The binder covers a surface of Glutaredoxin 3 from a Planctomycetota bacterium that is built from a short stretch of helix and the loops around it. Exposed tyrosine, proline and phenylalanine side chains lie next to a threonine-bearing loop, with arginines and aspartates nearby.

Target sequence, possibly one domain of the protein: MTTKPKVTVYRTAYCPFCIQAVRFLRELGVEFEEVSLDDHPDRRAFTSSILPGHTTVPLVVVGDRPLGGLDDLHALHRRGALLSALSG

Starting binder, a helical minibinder of 87 residues: LRELIRRIERNPNSVEAIIELFRRQLRAYRLGLSEESDAAQRAFDRVVRRVRRNPRLRRRLIREMRRQARPSERLFFETIEEILLAN

All structures and effects here are computational, with each outcome decided by a prediction and none by an assay. Each variant makes one swap in the running best and is compared with it.

## Y29H

The binder's Y29, in helix 2, rests against the target's F17, L70 and D71, and hydrogen bonds to D71, including its backbone. The binder with Y29H is predicted to outbind the starting design, and it becomes the running best.

Histidine still lies against F17 and D71 and keeps a hydrogen bond to D71, but gives up L70 and the backbone bond. A smaller polar ring may fit better beside the aspartate, though the contacts alone do not explain the gain.

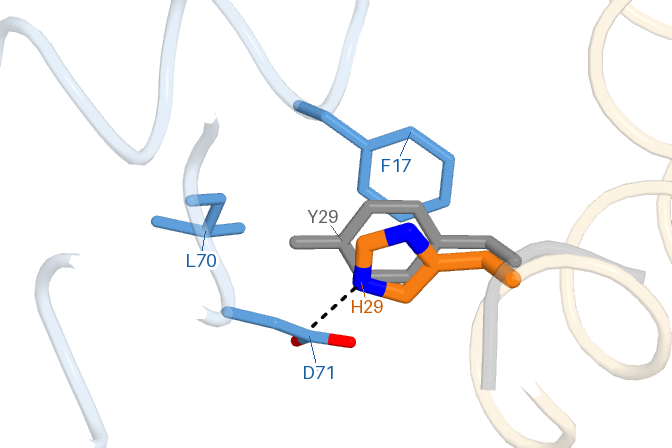
Y29H beside the target's F17, L70 and D71, with the old side chain gray, the new one orange and target residues blue. Here and below, any dashes link polar atoms that lie close in one sampled model; only those that persist from model to model count as bonds in the text.

## S37P

The binder's S37, in helix 3, only grazes the target's T56. Bottom line on S37P: poorer predicted binding, so serine stays.

Proline brushes the target's R44 instead. Elsewhere, the binder's R52 loses its hydrogen bond to the target's Y14, and the binder's R42 no longer sits near the target's R44. Proline lacks the backbone NH that holds a helix together, so it probably disturbs helix 3 well beyond its own position.

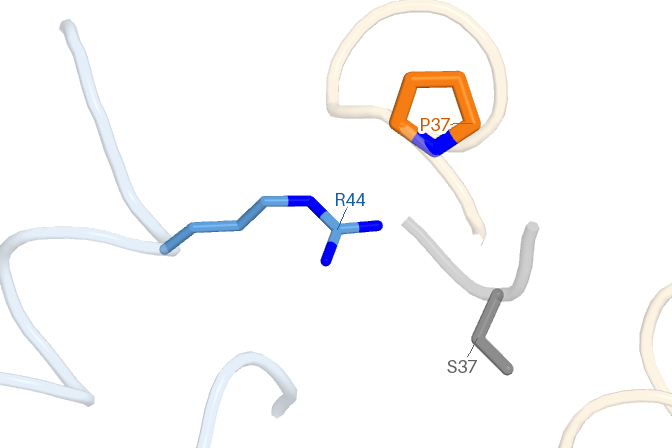
S37P near the target's R44, with the old binder laid onto the new pose.

## H29E

The binder's H29 contacts the target's F17 and D71 and hydrogen bonds to the latter. As a result of H29E, predicted affinity decreases sharply, and histidine is kept.

Glutamate touches only F17, and the salt bridge from the binder's D38 to the target's R44 also disappears. The swap removes a flat ring and brings a negative charge toward the target's D71, and both changes are likely to hurt.

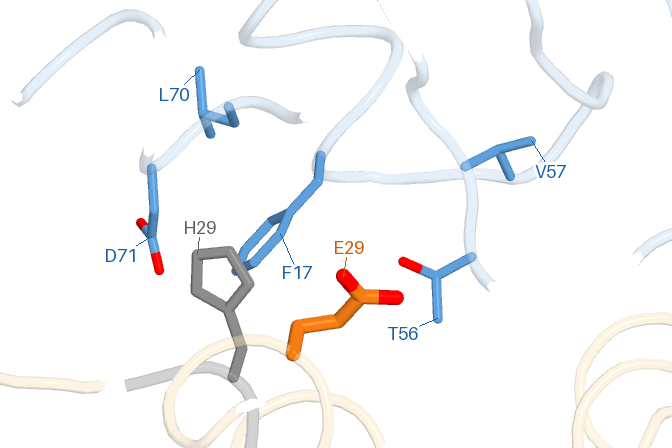
H29E with the target's F17, T56, V57, L70 and D71.

## F44N

The binder's F44, in helix 3, leans on the target's P16. The binder with F44N is predicted to outbind the running best, and the swap is carried forward.

Asparagine gives up the proline contact and hydrogen bonds to the backbone of the target's Y14. Its short amide suits an exposed loop backbone, and that bond seems to be worth more here than a large nonpolar contact.

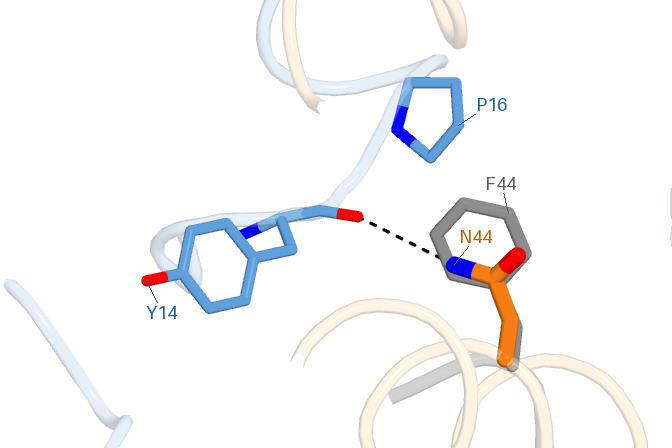
F44N next to the target's Y14 and P16.

## R49I

The binder's R49, in helix 3, lies against the target's Y14 and forms a salt bridge with the target's D38. Bottom line on R49I: much poorer predicted binding, and the swap is dropped.

Isoleucine still touches Y14 but cannot pair with an aspartate. The binder's D45 trades its proximity to the target's D38 for a salt bridge with the target's R43, which does not make up the loss. Arginine's reach and positive charge probably both matter between an aromatic ring and an acid.

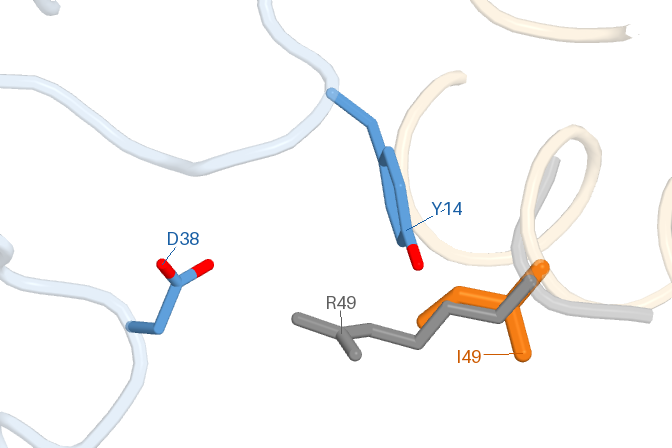
R49I with the target's Y14 and D38.

## H29I

The binder's H29 sits against the target's F17 and D71, with a hydrogen bond to D71. As a result of H29I, modelled affinity falls steeply, so H29 remains.

Isoleucine keeps the F17 contact and loses D71 entirely. Since this side chain is uncharged, repulsion cannot be the only way to spoil the position. A branched aliphatic group seems unable to span F17 and D71 as a flat ring does.

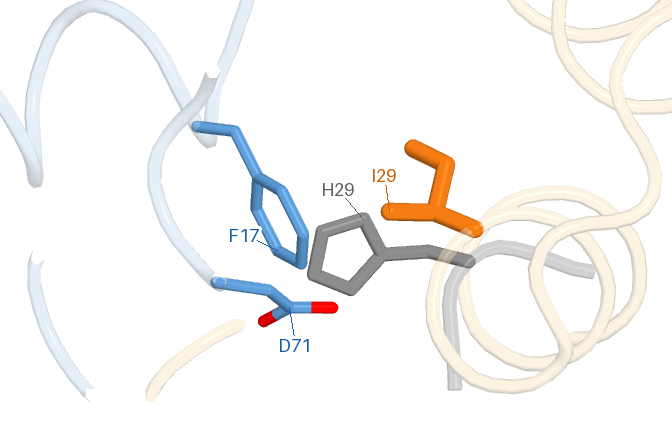
H29I beside the target's F17 and D71.

## I83M

The binder's I83, in helix 5, nestles against the target's Y14, P16 and I19. The binder with I83M is expected to underperform the running best and is set aside.

Methionine touches the same residues, so the contacts do not account for the drop. The stiffer, branched isoleucine may simply fill this nonpolar patch more snugly.

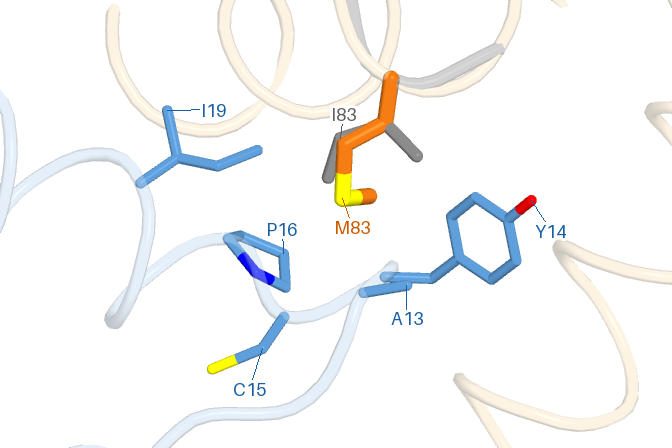
I83M among the target's A13, Y14, C15, P16 and I19.

## F76Y

The binder's F76, in helix 5, covers the target's P16 and F17. Bottom line on F76Y: poorer computed binding, so phenylalanine stays.

Tyrosine keeps these contacts and finds no hydrogen bond to the target. A plausible reason for the loss is that its hydroxyl gives up water in a nonpolar spot and gets nothing in return.

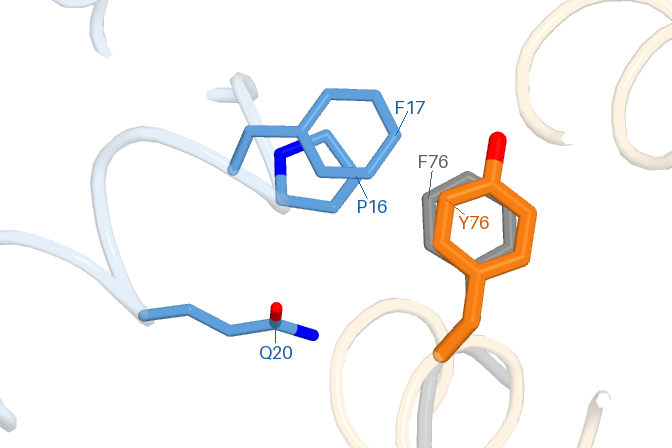
F76Y with the target's P16, F17 and Q20.

## D45F

The binder's D45, in helix 3, sits close to a like charge, the target's D38. As a result of D45F, predicted affinity decreases, and the swap is not kept.

Phenylalanine removes the repulsion and settles against the target's A13, Y14 and D38. However, the binder's R49 loses its salt bridge to that aspartate, and the binder's R52 loses its hydrogen bond to Y14. The ring appears to crowd out its neighbours' more useful interactions.

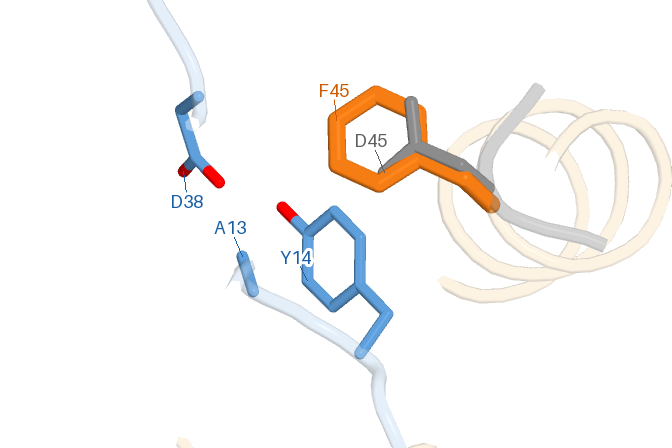
D45F against the target's A13, Y14 and D38.

## D38A

The binder's D38, in helix 3, forms a salt bridge with the target's R44 and rests on the target's T55. The binder with D38A is predicted to outbind the running best and takes its place.

Alanine only skims the target's R44, T55 and T56. Around it, the binder's S34 gains backbone and side-chain hydrogen bonds to T55, while the binder's D45 pairs with the target's R43 and is no longer near the target's D38. A small side chain may let helix 3 seat better on the threonine loop, outweighing the lost salt bridge.

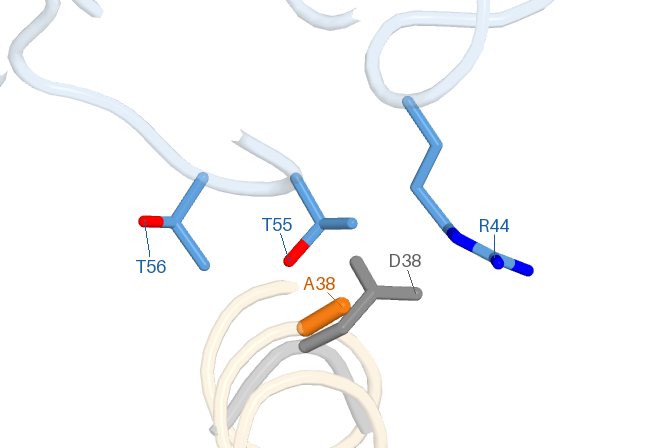
D38A near the target's R44, T55 and T56.

## E3R

The binder's E3, in helix 1, has no lasting contact with the target. Bottom line on E3R: predicted binding is essentially unaffected, and the running best stands.

Arginine makes no lasting contact either. The position is presumably too far from the interface for a charge reversal to matter.

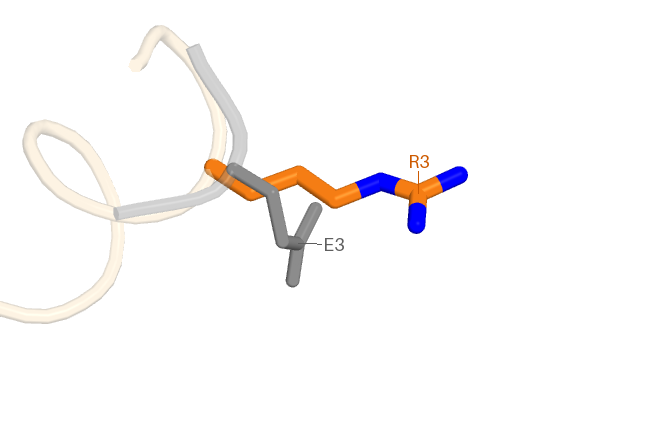
E3R, with no target residue close enough to be drawn.

## R52M

The binder's R52, in helix 3, lies along the target's Y14 and hydrogen bonds to it. As a result of R52M, expected affinity decreases, so arginine is retained.

Methionine has no stable contact with the target. It is long and flexible, but lacks the flat, charged tip that probably holds arginine against the tyrosine.

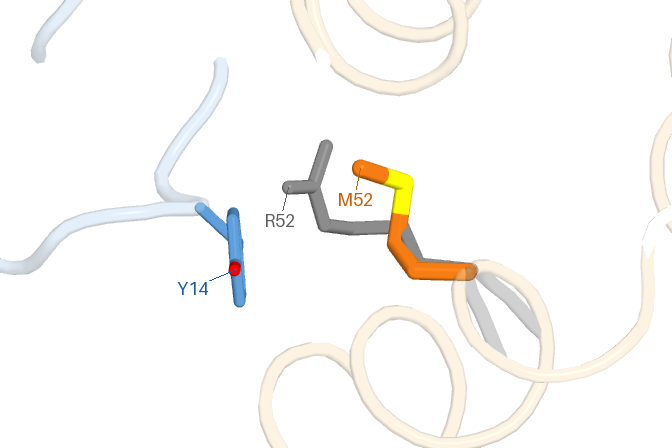
R52M beside the target's Y14.

## H29F

The binder's H29 touches the target's F17 and hydrogen bonds to the neighbouring D71 as it rests against it. The binder with H29F is predicted to roughly match the running best, which keeps histidine.

Phenylalanine contacts F17, L70 and D71 without a hydrogen bond, and the binder's S34 loses its bonds to the target's T55. Extra packing may offset these losses. Taken with tyrosine, glutamate and isoleucine, this suggests that an aromatic ring matters more at position 29 than the bond to D71.

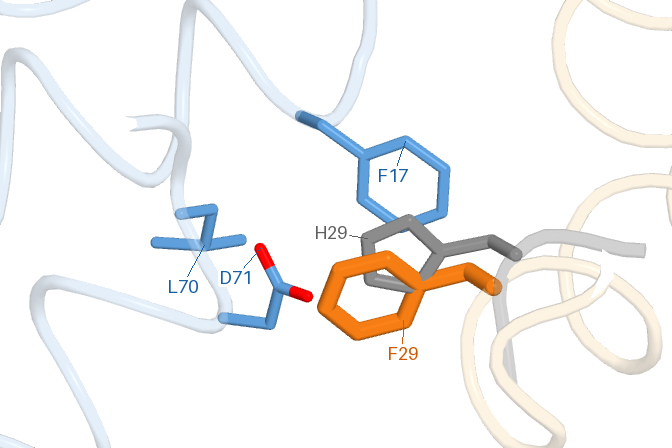
H29F with the target's F17, L70 and D71.

## S37W

The binder's S37 makes only glancing contact with the target's T56. Bottom line on S37W: far poorer predicted binding, and serine stays.

Tryptophan reaches the target's F17, and the binder's R42 comes to lie against the target's R44. Meanwhile, the binder's S34 loses its bonds to the target's T55, and the binder's E35 loses a salt bridge to the target's R44. The bulky ring likely wedges this end of helix 3 out of place. As with proline, a residue that hardly touches the target proves costly to replace.

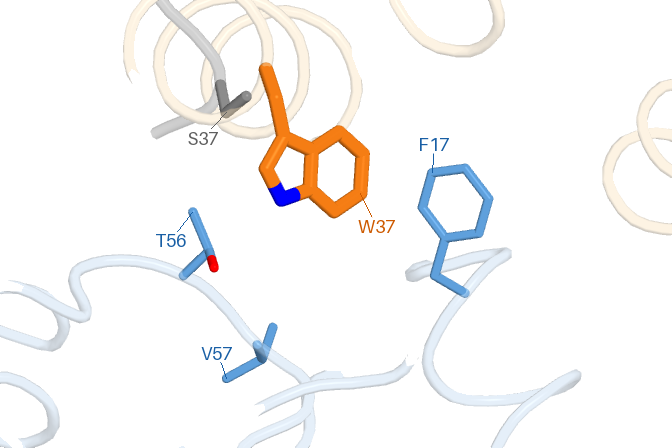
S37W among the target's F17, T56 and V57.

## S34M

The binder's S34, in helix 3, hydrogen bonds to the target's T55 through both backbone and side chain. As a result of S34M, modelled affinity holds about level, and the swap is not adopted.

Methionine preserves the backbone bond and adds contact with the target's H54. That packing may compensate for the missing hydroxyl, so the position seems to allow quite different side chains.

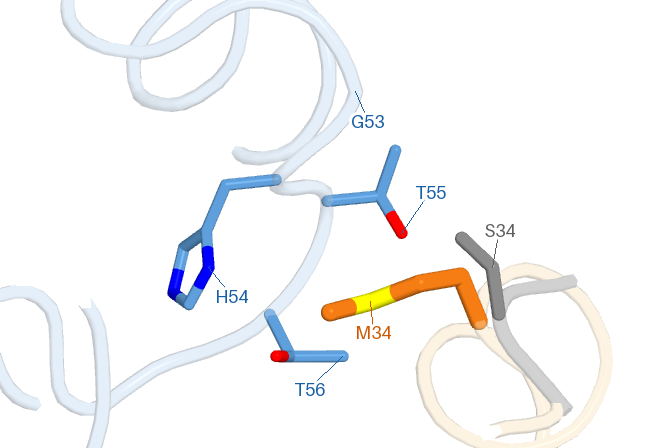
S34M along the target's G53, H54, T55 and T56.

## N44R

The binder's N44 hydrogen bonds to the backbone of the target's Y14. The binder with N44R is predicted to fall far short of the running best, so asparagine remains.

The new arginine finds no lasting partner, and the interface rearranges. The binder's Q25, Q41 and D45 pick up contacts with the target's P16, R43 and Y14, respectively. Its H29 stops packing against the target's D71, its S34 loses the backbone bond to T55, and its E35 loses the salt bridge. Arginine is probably too long for a site that prefers asparagine even to phenylalanine.

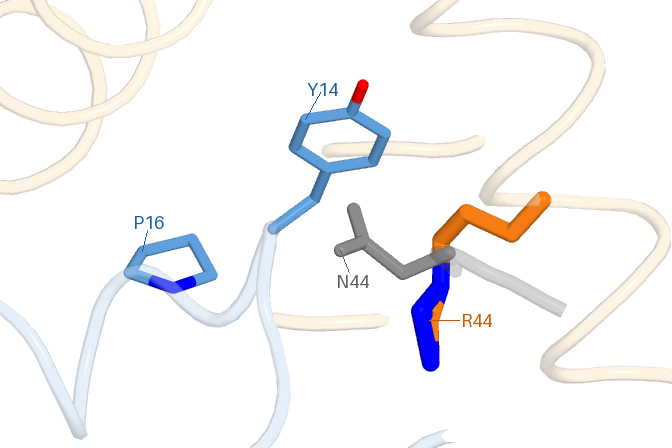
N44R near the target's Y14 and P16.

## R42M

The binder's R42, in helix 3, sits near another positive charge, the target's R44. Bottom line on R42M: no real change in predicted binding, and the running best is unchanged.

Methionine just brushes the target's R43. Removing the like charge brings no clear benefit, perhaps because flexible arginines at a watery edge can avoid each other cheaply.

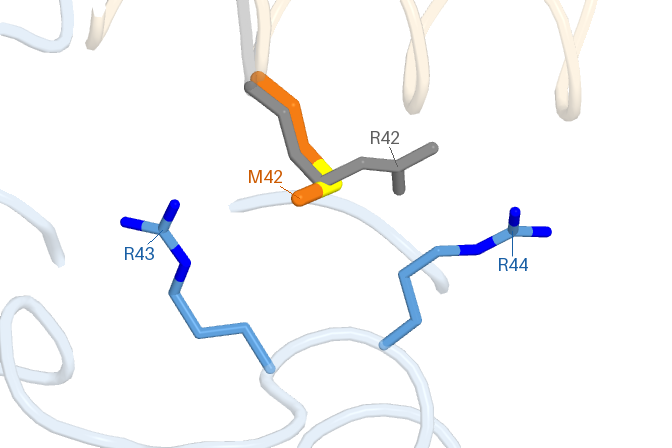
R42M with the target's R43 and R44.

## Q41M

The binder's Q41, in helix 3, fits against the target's T56 and V57 and hydrogen bonds to the V57 backbone. As a result of Q41M, computed affinity decreases, and glutamine is kept.

Methionine retains the packing but not the bond. The binder's S34 also loses its bonds to the target's T55, and the binder's D45 trades the target's R43 for proximity to the target's D38. The glutamine amide seems to fix helix 3 in register with the loop.

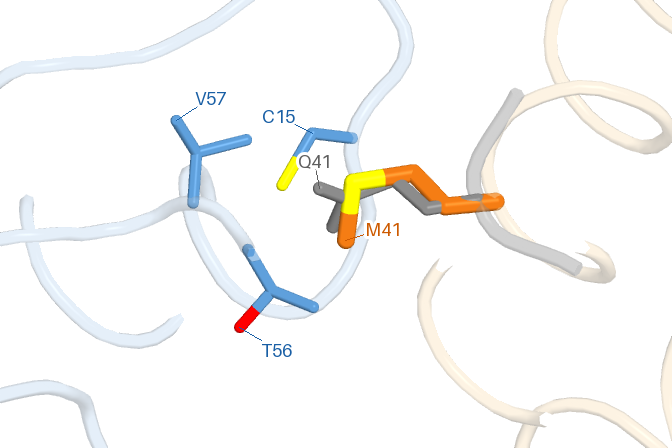
Q41M beside the target's C15, T56 and V57.

## R52Q

The binder's R52 both packs against and hydrogen bonds to the target's Y14. The binder with R52Q is predicted to underperform the running best by a wide margin and is discarded.

Glutamine keeps a hydrogen bond to Y14 but loses the packing, so a bond alone appears insufficient. Both replacements tried here lack arginine's reach and charge, though the contacts do not explain why glutamine costs more than methionine.

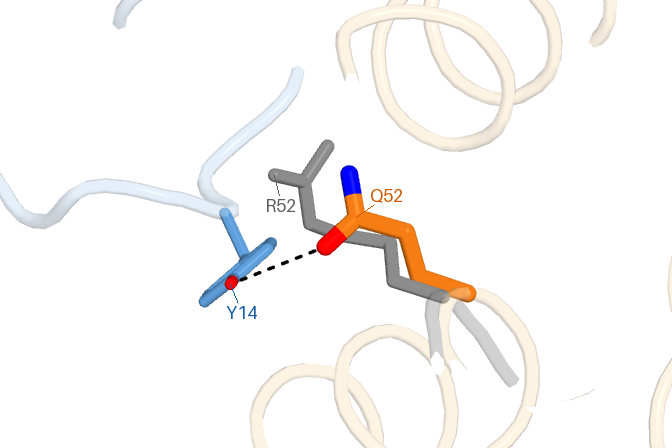
R52Q next to the target's Y14.

## The resulting design

The best design overall carries Y29H, F44N and D38A. It is predicted to bind far better than the starting binder, with a confidently modelled interface.

Final sequence: LRELIRRIERNPNSVEAIIELFRRQLRAHRLGLSEESAAAQRANDRVVRRVRRNPRLRRRLIREMRRQARPSERLFFETIEEILLAN

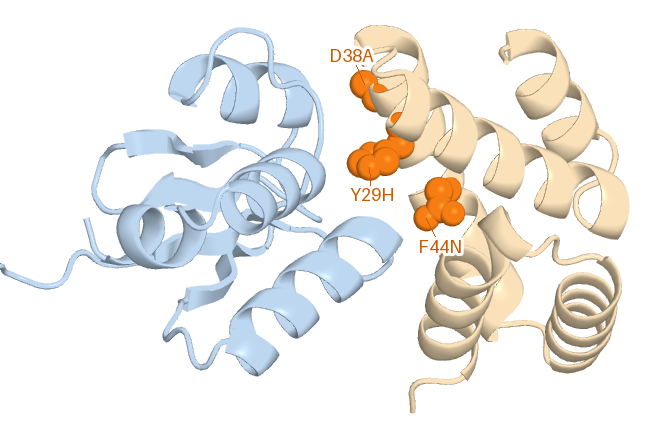
The whole final complex, with the target pale blue, the binder pale orange and the side chains that differ from the start as orange spheres.

## What this target wants

The predictions favor close nonpolar cover over the target's Y14, P16, F17 and I19. On the binder, that means phenylalanine rather than tyrosine at 76 and isoleucine rather than methionine at 83. They also favor arginines at 49 and 52 against Y14, and an aromatic ring at 29 between F17 and D71, where histidine and phenylalanine do about equally well.

Along helix 3, they favor amides that bond to the target's backbone: Q41 to V57 and N44 to Y14. Small residues at binder positions 37 and 38 suit the threonine loop, while positions 3, 34 and 42 tolerate the swaps tried.

The predictions argue against proline or tryptophan at 37, arginine at 44, phenylalanine at 45, and glutamate or isoleucine at 29. Keeping a salt bridge or removing a like-charge pair is no guarantee of better predicted binding, and each swap is best judged together with its effect on neighbouring contacts.